# Reshaping a nanobody interface, swap by swap

The target is 3-demethylubiquinone-9 3-methyltransferase from Coriobacteriia.

Target sequence: MRDNEHSQYQTVLPGDTGAPEYGELQHLVDGLFEDDPKRLVSKIDVLVRADIEGICGDLREVVDLLPGGRYTRRRLCDQMNSIITAHGWGYSYGTVY

Starting nanobody, numbered sequentially: ELQLVESGGGLVQAGGSLTVSCAASGRTDRIVAMGWSRQAPGKERELVAGISSSGSTAYADSVKGRFTISRDNAKNTLYLQMNSLKPEDTAMYYCAALVASAGNYDFNDFPYYWGQGTQVTVSG

Co-folded model of the target and the binder:
Amino acid sequence: MRDNEHSQYQTVLPGDTGAPEYGELQHLVDGLFEDDPKRLVSKIDVLVRADIEGICGDLREVVDLLPGGRYTRRRLCDQMNSIITAHGWGYSYGTVY
Amino acid sequence: ELQLVESGGGLVQAGGSLTVSCAASGRTDRIVAMGWSRQAPGKERELVAGISSSGSTAYADSVKGRFTISRDNAKNTLYLQMNSLKPEDTAMYYCAALVASAGNYDFNDFPYYWGQGTQVTVSG
């Protein structure tokens, strides 16, 4: 049986597993905090890493829409997830933690 | 007007090292990040290393552990130290600067400025 994924963003039916870029945003977030899990990151720090990782255009827009400021990991993920949800992208790209 | 001028490229043997430099002049006060991109023949330009104004660095997986980006703020000069060079590192290397828009505090529009590039060729 092909995987029937049961996350909040996956279908129970065989077939569709989201966009090919699923997981790119999680990889970005993981990289931002890898060296220091408690550091604060700026929108600029996020933009630079996103450009280096070459995330897809939809996910680049998530980064572009971030408010200015400095973020803990939790606050960054909350803000990214809010933008993802507002675009209806939870299935395609997932949310981040 | 911001100007970026690269130097230090050249021919080097595989396994060797090279440092490329980028001198920034003009309106450097609005630079919020700098980086190095490269473009090999037949490939898309890729950003391989970046450094933000806070000093935070990031590297593409293909160069992590081999390349080190740094900036000398007193000289307005960006460096890329490249060690353990491979033939696949052969490319034109471009200095990049991410600049905040004047008069607009919306950070959604960060145009990159690019230099003319310096060629790095790795033989062997």
């Amino acid at each position: 049986m092909r995987d029937n994924e049961h996350s909040q963003y996956q279908t129970v039916l065989p077939g569709d597993t989201g966009a090919p870029e699923y997981g790119e945003l999680q990889h970005l977030v993981d990289g931002l905090f890898e060296d220091d899990p408690k550091r604060l990151v700026s929108k600029i720090d996020v933009l630079v890493r996103a450009d280096i990782e070459g995330i897809c255009g939809d996910l680049r827009e998530v980064v572009d829409l971030l408010p200015g400021g400095r973020y803990t990991r939790r606050r960054l993920c909350d803000q990214m997830n809010s933008i993802i949800t507002a675009h209806g992208w939870g299935y395609s790209y997932g949310t981040v933690y | 007007e911001l100007q970026l001028v690269e130097s230090g490229g050249g021919l080097v043997q595989a396994g060797g090292s090279l440092t490329v430099s980028c001198a920034a002049s003009g309106r450097t006060d609005r630079i919020v990040a700098m980086g190095w991109s490269r473009q090999a023949p037949g490939k898309e330009r890729e950003l391989v290393a970046g450094i933000s104004s806070s000093g935070s660095t990031a590297y593409a997986d293909s160069v992590k552990g081999r390349f080190t980006i740094s900036r000398d703020n007193a000289k307005n000069t960006l460096y890329l130290q490249m060690n353990s060079l491979k033939p696949e590192d052969t490319a034109m290397y471009y200095c990049a600067a991410l600049v905040a828009s004047a008069g607009n505090y919306d950070f959604n529009d960060f145009p990159y400025y690019w230099g003319q590039g310096t060629q790095v060729t790795v033989s062997g």

Nothing here is measured experimentally: all structures and binding effects are computational predictions.

## CDR2 and its neighbouring loops

What happens on swapping alanine 33 to tyrosine in CDR1 and alanine 58 to serine in CDR2?

Result: Predicted affinity decreases sharply, and the starting design remains the reference. Ala33 originally grazes target Ile44 and Val48, while Ala58 rests against target Arg49. The mutant has no reliable pose, so contacts cannot explain the loss.

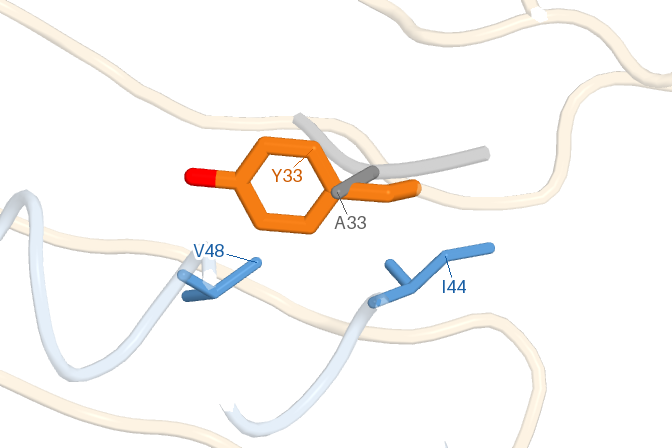
Alanine 33 to tyrosine, with the old side chain gray, the new one orange, and target Ile44 and Val48 blue. In every panel, a dashed line is a polar contact in that particular model; only those that persist from model to model count as bonds in the text.

How about serine 52 to aspartate and serine 54 to lysine in CDR2, plus phenylalanine 107 to tyrosine in CDR3?

Result: This mutant is predicted to weaken binding greatly, and cannot be placed with confidence. Ser52 hydrogen-bonds to target Asp45 in the reference, so an aspartate there may bring two negative charges together.

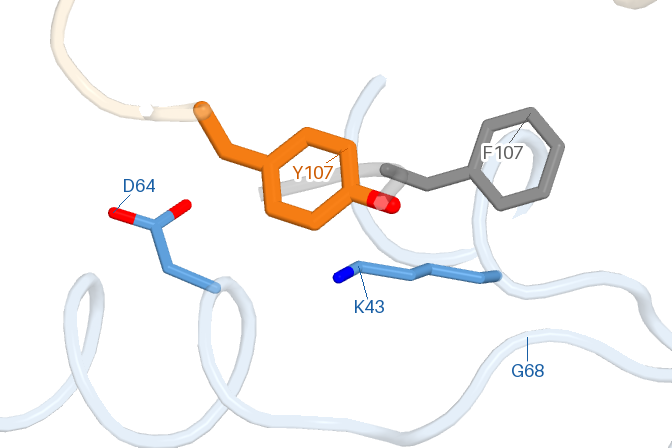
Phenylalanine 107 to tyrosine, overlaid on the earlier pose, with target Lys43, Asp64 and Gly68.

What do alanine 58 to tyrosine and phenylalanine 107 to glycine do?

Result: Predicted affinity increases, and this mutant becomes the reference. Where alanine meets only Arg49 on the target, Tyr58 lies against Leu32, Asp45 and Arg49 and hydrogen-bonds to Asp45. A ring tipped with a hydroxyl suits such a partly greasy, partly charged surface. The backbone of binder Tyr59 also bonds to target Arg49. These gains plausibly outweigh losing Phe107's packing against target Lys43.

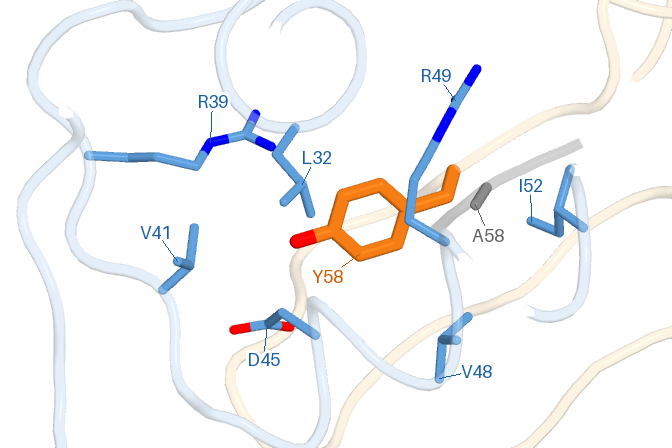
Alanine 58 to tyrosine among target residues including Leu32, Asp45 and Arg49.

What if alanine 33 to tyrosine accompanies two CDR3 swaps, aspartate 106 to glutamate and tyrosine 112 to leucine?

Result: The combination is predicted to be strongly deleterious, with no dependable pose. Leucine cannot reproduce Tyr112's hydrogen bond to target Asp51. Tyr33 may also crowd target Ile44 and Val48, though neither mutant carrying it isolates that effect.

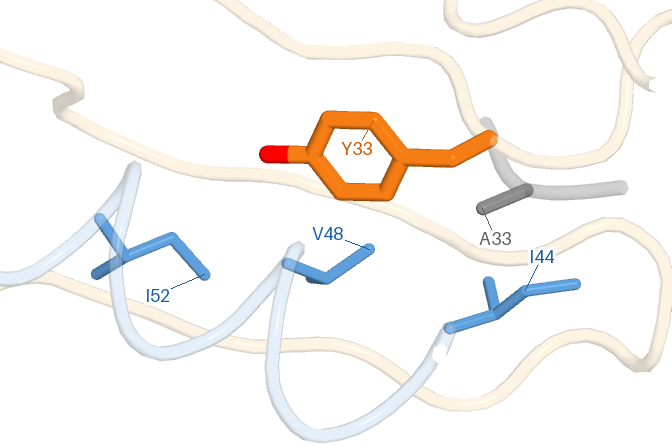
Alanine 33 to tyrosine beside target Ile44, Val48 and Ile52.

How does the binder fare with serine 52 to valine, plus alanine 102 to glutamate and tyrosine 112 to arginine in CDR3?

Result: The modelled interaction gets much stronger, and all three swaps carry forward. Val52 trades serine's hydrogen bond for packing against target Ile44, Asp45 and Val48, a largely nonpolar patch. Arg112 replaces tyrosine's contacts with target Asp51 with a salt bridge, despite lying near the target's positive Arg60. Either could drive the gain, while position 102 makes no lasting contact before or after.

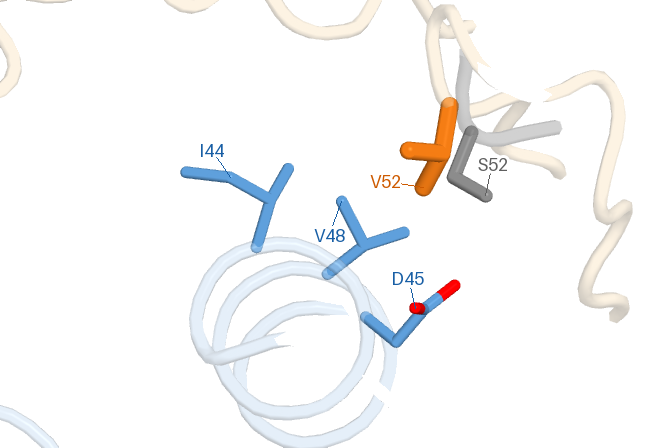
Serine 52 to valine with target Ile44, Asp45 and Val48.

## CDR3 and the loops around the target's Ile44 helix

What follows from tyrosine 58 to alanine, glycine 107 to tyrosine and asparagine 108 to serine?

Result: These swaps are predicted to impair binding severely. Ala58 retains only the packing against target Arg49, and the nanobody shifts. Tyr107 reaches target Ile44, Leu47 and Asp51, but binder Phe110 loses its hold on the first two, and Arg112 loses its salt bridge.

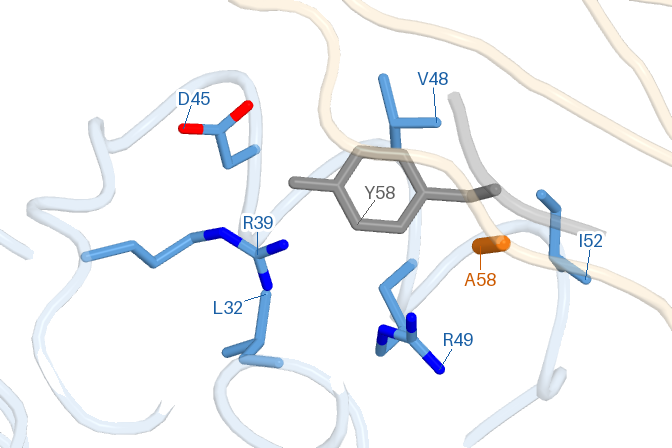
Tyrosine 58 to alanine, with target residues including Leu32, Arg39, Asp45 and Arg49.

What is the effect of valine 32 to leucine in CDR1 and leucine 98 to tyrosine in CDR3?

Result: The pair is predicted to be neutral and is not kept. Either side chain at 32 rests on target Ile44. Leu98 only brushes the target, whereas Tyr98 covers its Ile44, Val48 and Asp51 and hydrogen-bonds to Asp51. Binder Val52 loses its packing against target Val48, perhaps offsetting that gain.

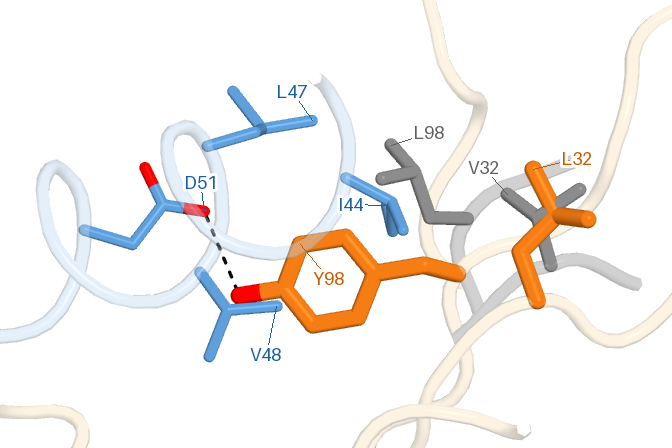
Leucine 98 to tyrosine and valine 32 to leucine, with target Ile44, Leu47, Val48 and Asp51.

And tyrosine 58 to alanine with asparagine 108 to serine, leaving Gly107 alone?

Result: Predicted affinity decreases steeply, and the pose moves. Ala58 only skims the target, without tyrosine's broad packing or its hydrogen bonds to target Arg39 and Asp45. Asn108 has just a faint contact with target Asp64 to lose, making the missing ring the likelier cause.

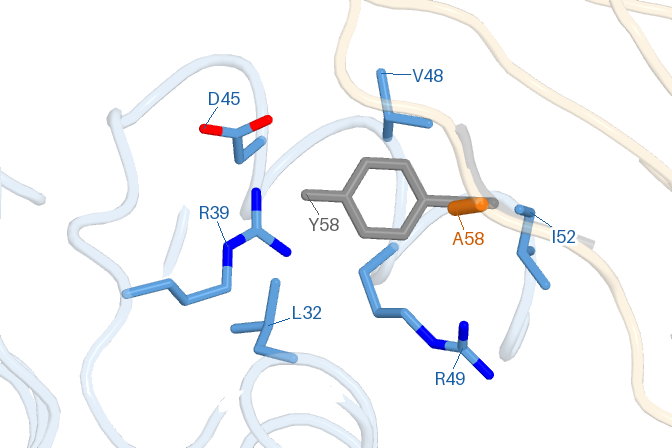
Tyrosine 58 to alanine near target Arg39, Asp45, Val48, Arg49 and Ile52.

What comes of tyrosine 59 to valine in CDR2, with leucine 98 to histidine and asparagine 108 to arginine?

Result: The modelled interaction gets far weaker. His98 settles against target Ile44, while binder positions 59 and 108 touch only lightly before and after. The contacts offer no clear explanation.

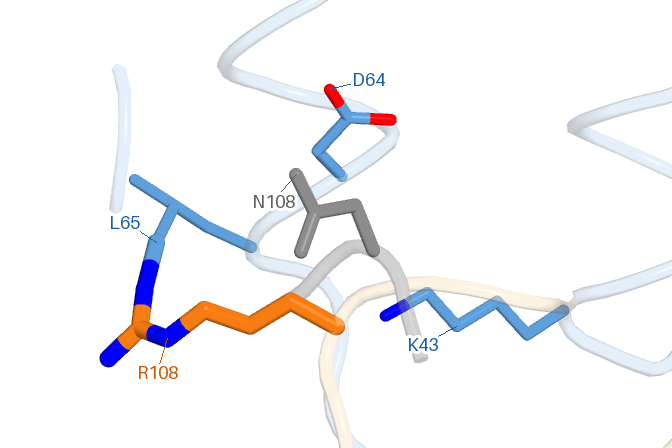
Asparagine 108 to arginine, with the old binder overlaid on the new pose by target Lys43, Asp64 and Leu65.

How do valine 32 to isoleucine, alanine 33 to serine and arginine 112 to lysine perform?

Result: Although chemically modest, they are predicted to be highly deleterious, and no trustworthy pose emerges. Serine adds polarity near target Ile44 and Val48, and lysine may not match arginine's geometry at target Asp51, but both explanations are tentative.

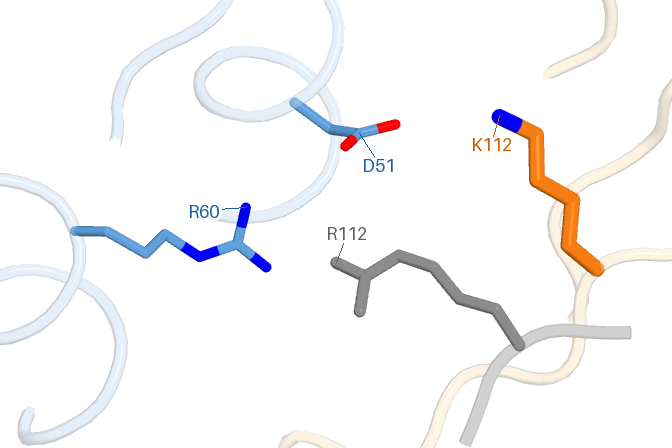
Arginine 112 to lysine with target Asp51 and Arg60.

What about leucine 98 to tyrosine, glycine 107 to asparagine and asparagine 108 to serine, all in CDR3?

Result: This mutant is predicted to improve binding and becomes the reference. Tyr98 again spans target Ile44, Val48 and Asp51, hydrogen-bonding to the last. Ser108 sits more closely against target Asp64, Asn107 grazes target Lys43, and Arg112 is no longer near target Arg60. Because Tyr98 also appears in a neutral mutant, the benefit seems to depend on the accompanying swaps.

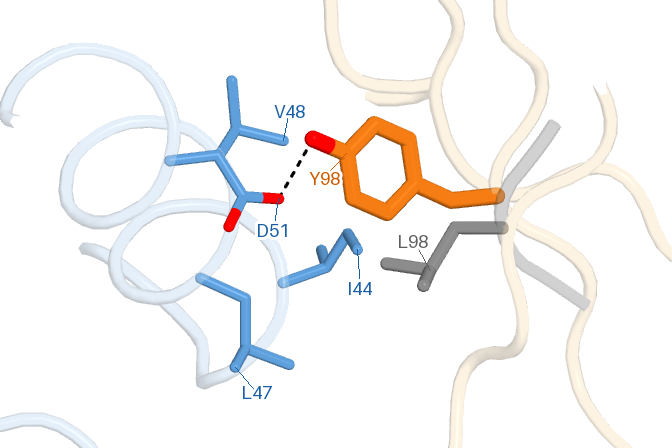
Leucine 98 to tyrosine alongside target Ile44, Leu47, Val48 and Asp51.

## The nonpolar patch and its charged rim

What happens in CDR2 with glycine 50 to leucine and serine 56 to alanine?

Result: Predicted affinity decreases substantially. Leu50 presses on target Val48 and Ile52, which glycine hardly reaches, but Ala56 loosens the contact with target Arg39. Binder Val52, Tyr58 and Tyr59 each lose a contact, although Tyr58 gains others, suggesting an unfavorable rearrangement of the loop.

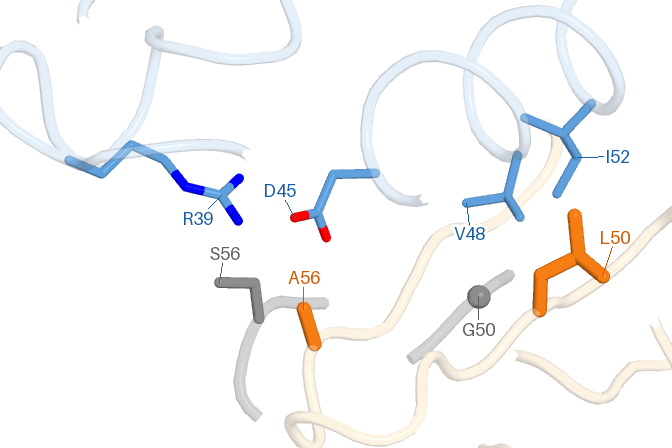
Glycine 50 to leucine and serine 56 to alanine, with target Arg39, Asp45, Val48 and Ile52.

Where do valine 32 to phenylalanine and valine 52 to lysine lead?

Result: They are predicted to weaken binding drastically, leaving the pose uncertain. Both valines lean on target Ile44 in the reference, where a bulky ring or a long, charged chain may fit poorly.

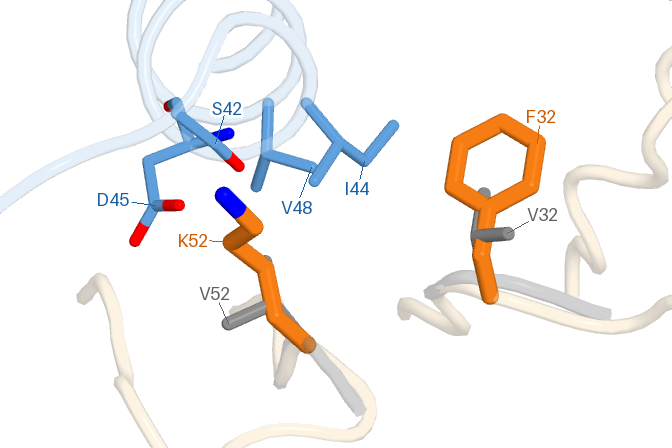
Valine 52 to lysine and valine 32 to phenylalanine, overlaid on the earlier pose by target Ile44, Asp45 and Val48.

What do alanine 33 to tryptophan, aspartate 106 to serine and serine 108 to tyrosine bring?

Result: The modelled interaction gets much weaker, and the nanobody docks differently. Ala33 sits on target Ile44, but Trp33 lands on target Val48, Asp51 and Ile52. Binder position 108 moves from target Asp64 to Arg49. Tryptophan may simply be too large for the original arrangement.

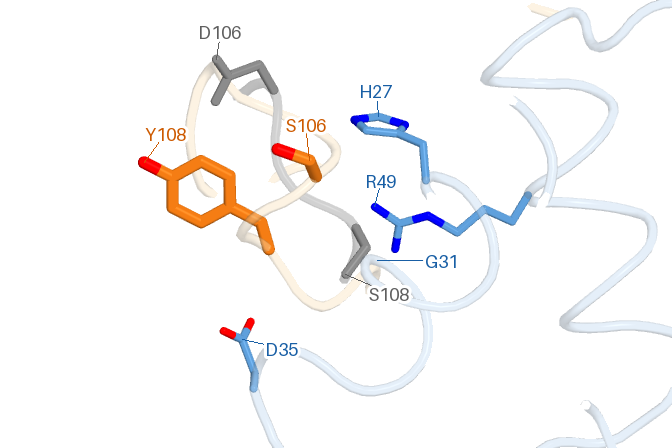
Serine 108 to tyrosine and aspartate 106 to serine, with the old binder overlaid on the new pose by target His27, Gly31, Asp35 and Arg49.

How about alanine 33 to isoleucine, tyrosine 58 to asparagine and, in CDR3, phenylalanine 110 to methionine?

Result: The trio is predicted to impair binding heavily. Ile33 adds contact with target Val48, but Asn58 lacks tyrosine's hold on target Leu32, Asp45 and Arg49. Met110 only brushes target Ile44 and Leu47, where phenylalanine packs. Losing two aromatic surfaces probably costs more than isoleucine supplies.

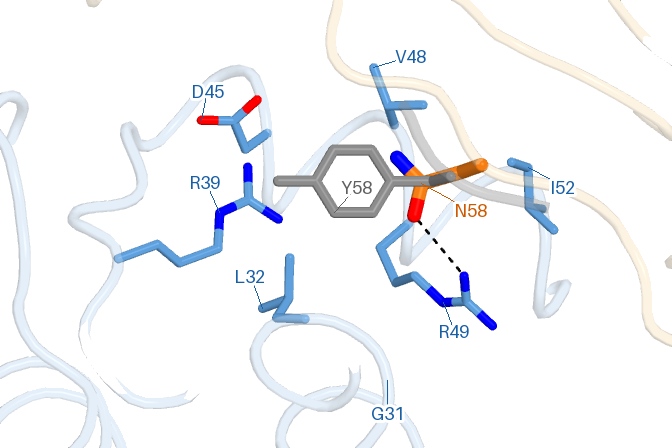
Tyrosine 58 to asparagine among target residues including Leu32, Asp45, Val48 and Arg49.

What is the outcome of serine 56 to isoleucine, tyrosine 59 to glutamate and tyrosine 98 to asparagine?

Result: There is a large decrease in predicted affinity. Ile56 keeps the contact with target Arg39, but the shorter Asn98 retains only target Ile44, giving up Val48 and Asp51. Position 59's backbone bond to target Arg49 disappears, as does the salt bridge from framework Lys64 to target Asp35. Any of these losses could contribute.

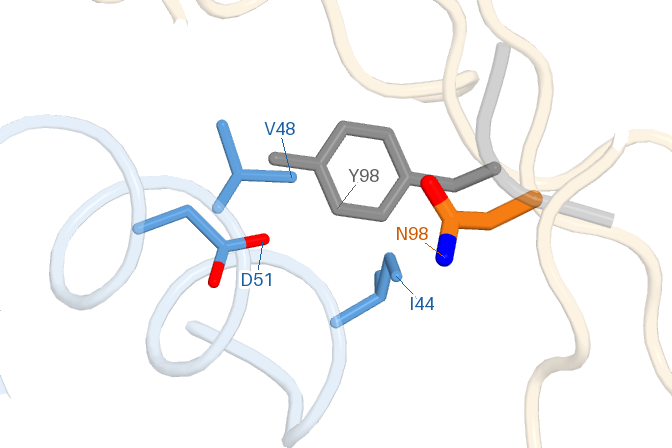
Tyrosine 98 to asparagine with target Ile44, Val48 and Asp51.

What happens with aspartate 106 to glutamate and asparagine 107 to glycine?

Result: Predicted affinity is essentially unchanged, so the reference stays. Asp106 barely reaches target Gly68, whereas the longer Glu106 forms a salt bridge with target Arg70 and a backbone bond with Gly69. Lost bonds from the binder to target Arg49 and Asp35 may cancel the benefit.

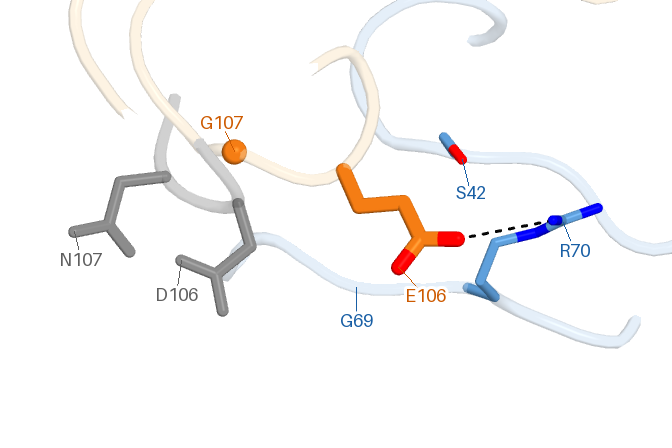
Aspartate 106 to glutamate and asparagine 107 to glycine, with the old binder overlaid on the new pose by target Ser42, Gly69 and Arg70.

How do glycine 50 to phenylalanine and serine 108 to tyrosine fare?

Result: The swaps are predicted to be neutral and are not adopted. Phe50 adds packing against target Val48 and Ile52, and Tyr108 stays on target Asp64. Elsewhere, gains for binder Tyr58 and Phe110 accompany losses for Val52, Tyr59 and Lys64. Bulk at position 50 appears tolerable, so size alone is unlikely to explain the Leu50 mutant.

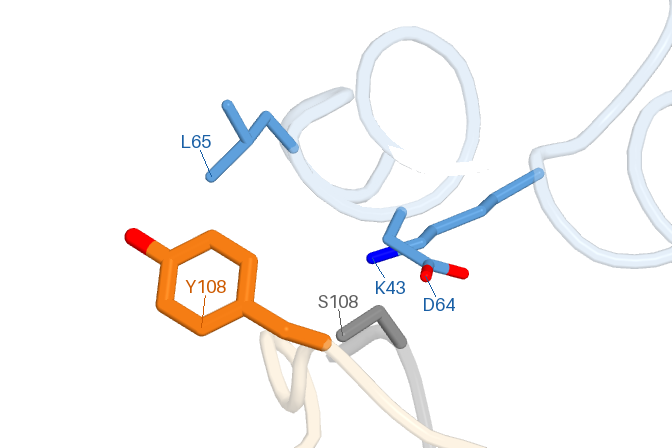
Serine 108 to tyrosine with target Lys43, Asp64 and Leu65.

## The whole interface

The best design, with predicted affinity far above the start, carries Val52, Tyr58, Tyr98, Glu102, Asn107, Ser108 and Arg112.

Final sequence: ELQLVESGGGLVQAGGSLTVSCAASGRTDRIVAMGWSRQAPGKERELVAGIVSSGSTYYADSVKGRFTISRDNAKNTLYLQMNSLKPEDTAMYYCAAYVASEGNYDNSDFPRYWGQGTQVTVSG

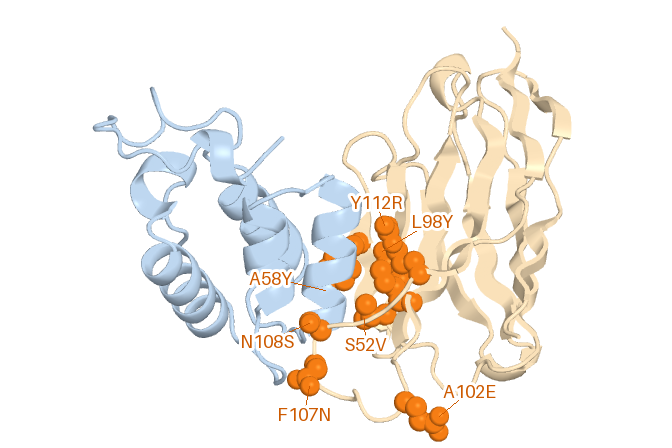
The final complex, with the target pale blue, the binder pale orange and side chains that differ from the start as orange spheres.

The predictions favor covering the target's nonpolar Ile44, Leu47, Val48 and Ile52 while engaging the charges beside them. On the binder, that means compact nonpolar side chains at 32, 33 and 52, framework Leu47, and an aromatic ring at 110. Tyrosines at 58 and 98 combine packing with hydrogen bonds to target Asp45 and Asp51, respectively. Binder Arg112 pairs with target Asp51, and binder Lys64 with target Glu34 and Asp35.

Binder positions 106 to 108 appear more permissive, and extra contacts do not guarantee a predicted gain. The swaps come in groups, so individual rules remain inferences, but the predictions argue against large rings at 33, charge at 52, and shrinking Tyr58 or Tyr98.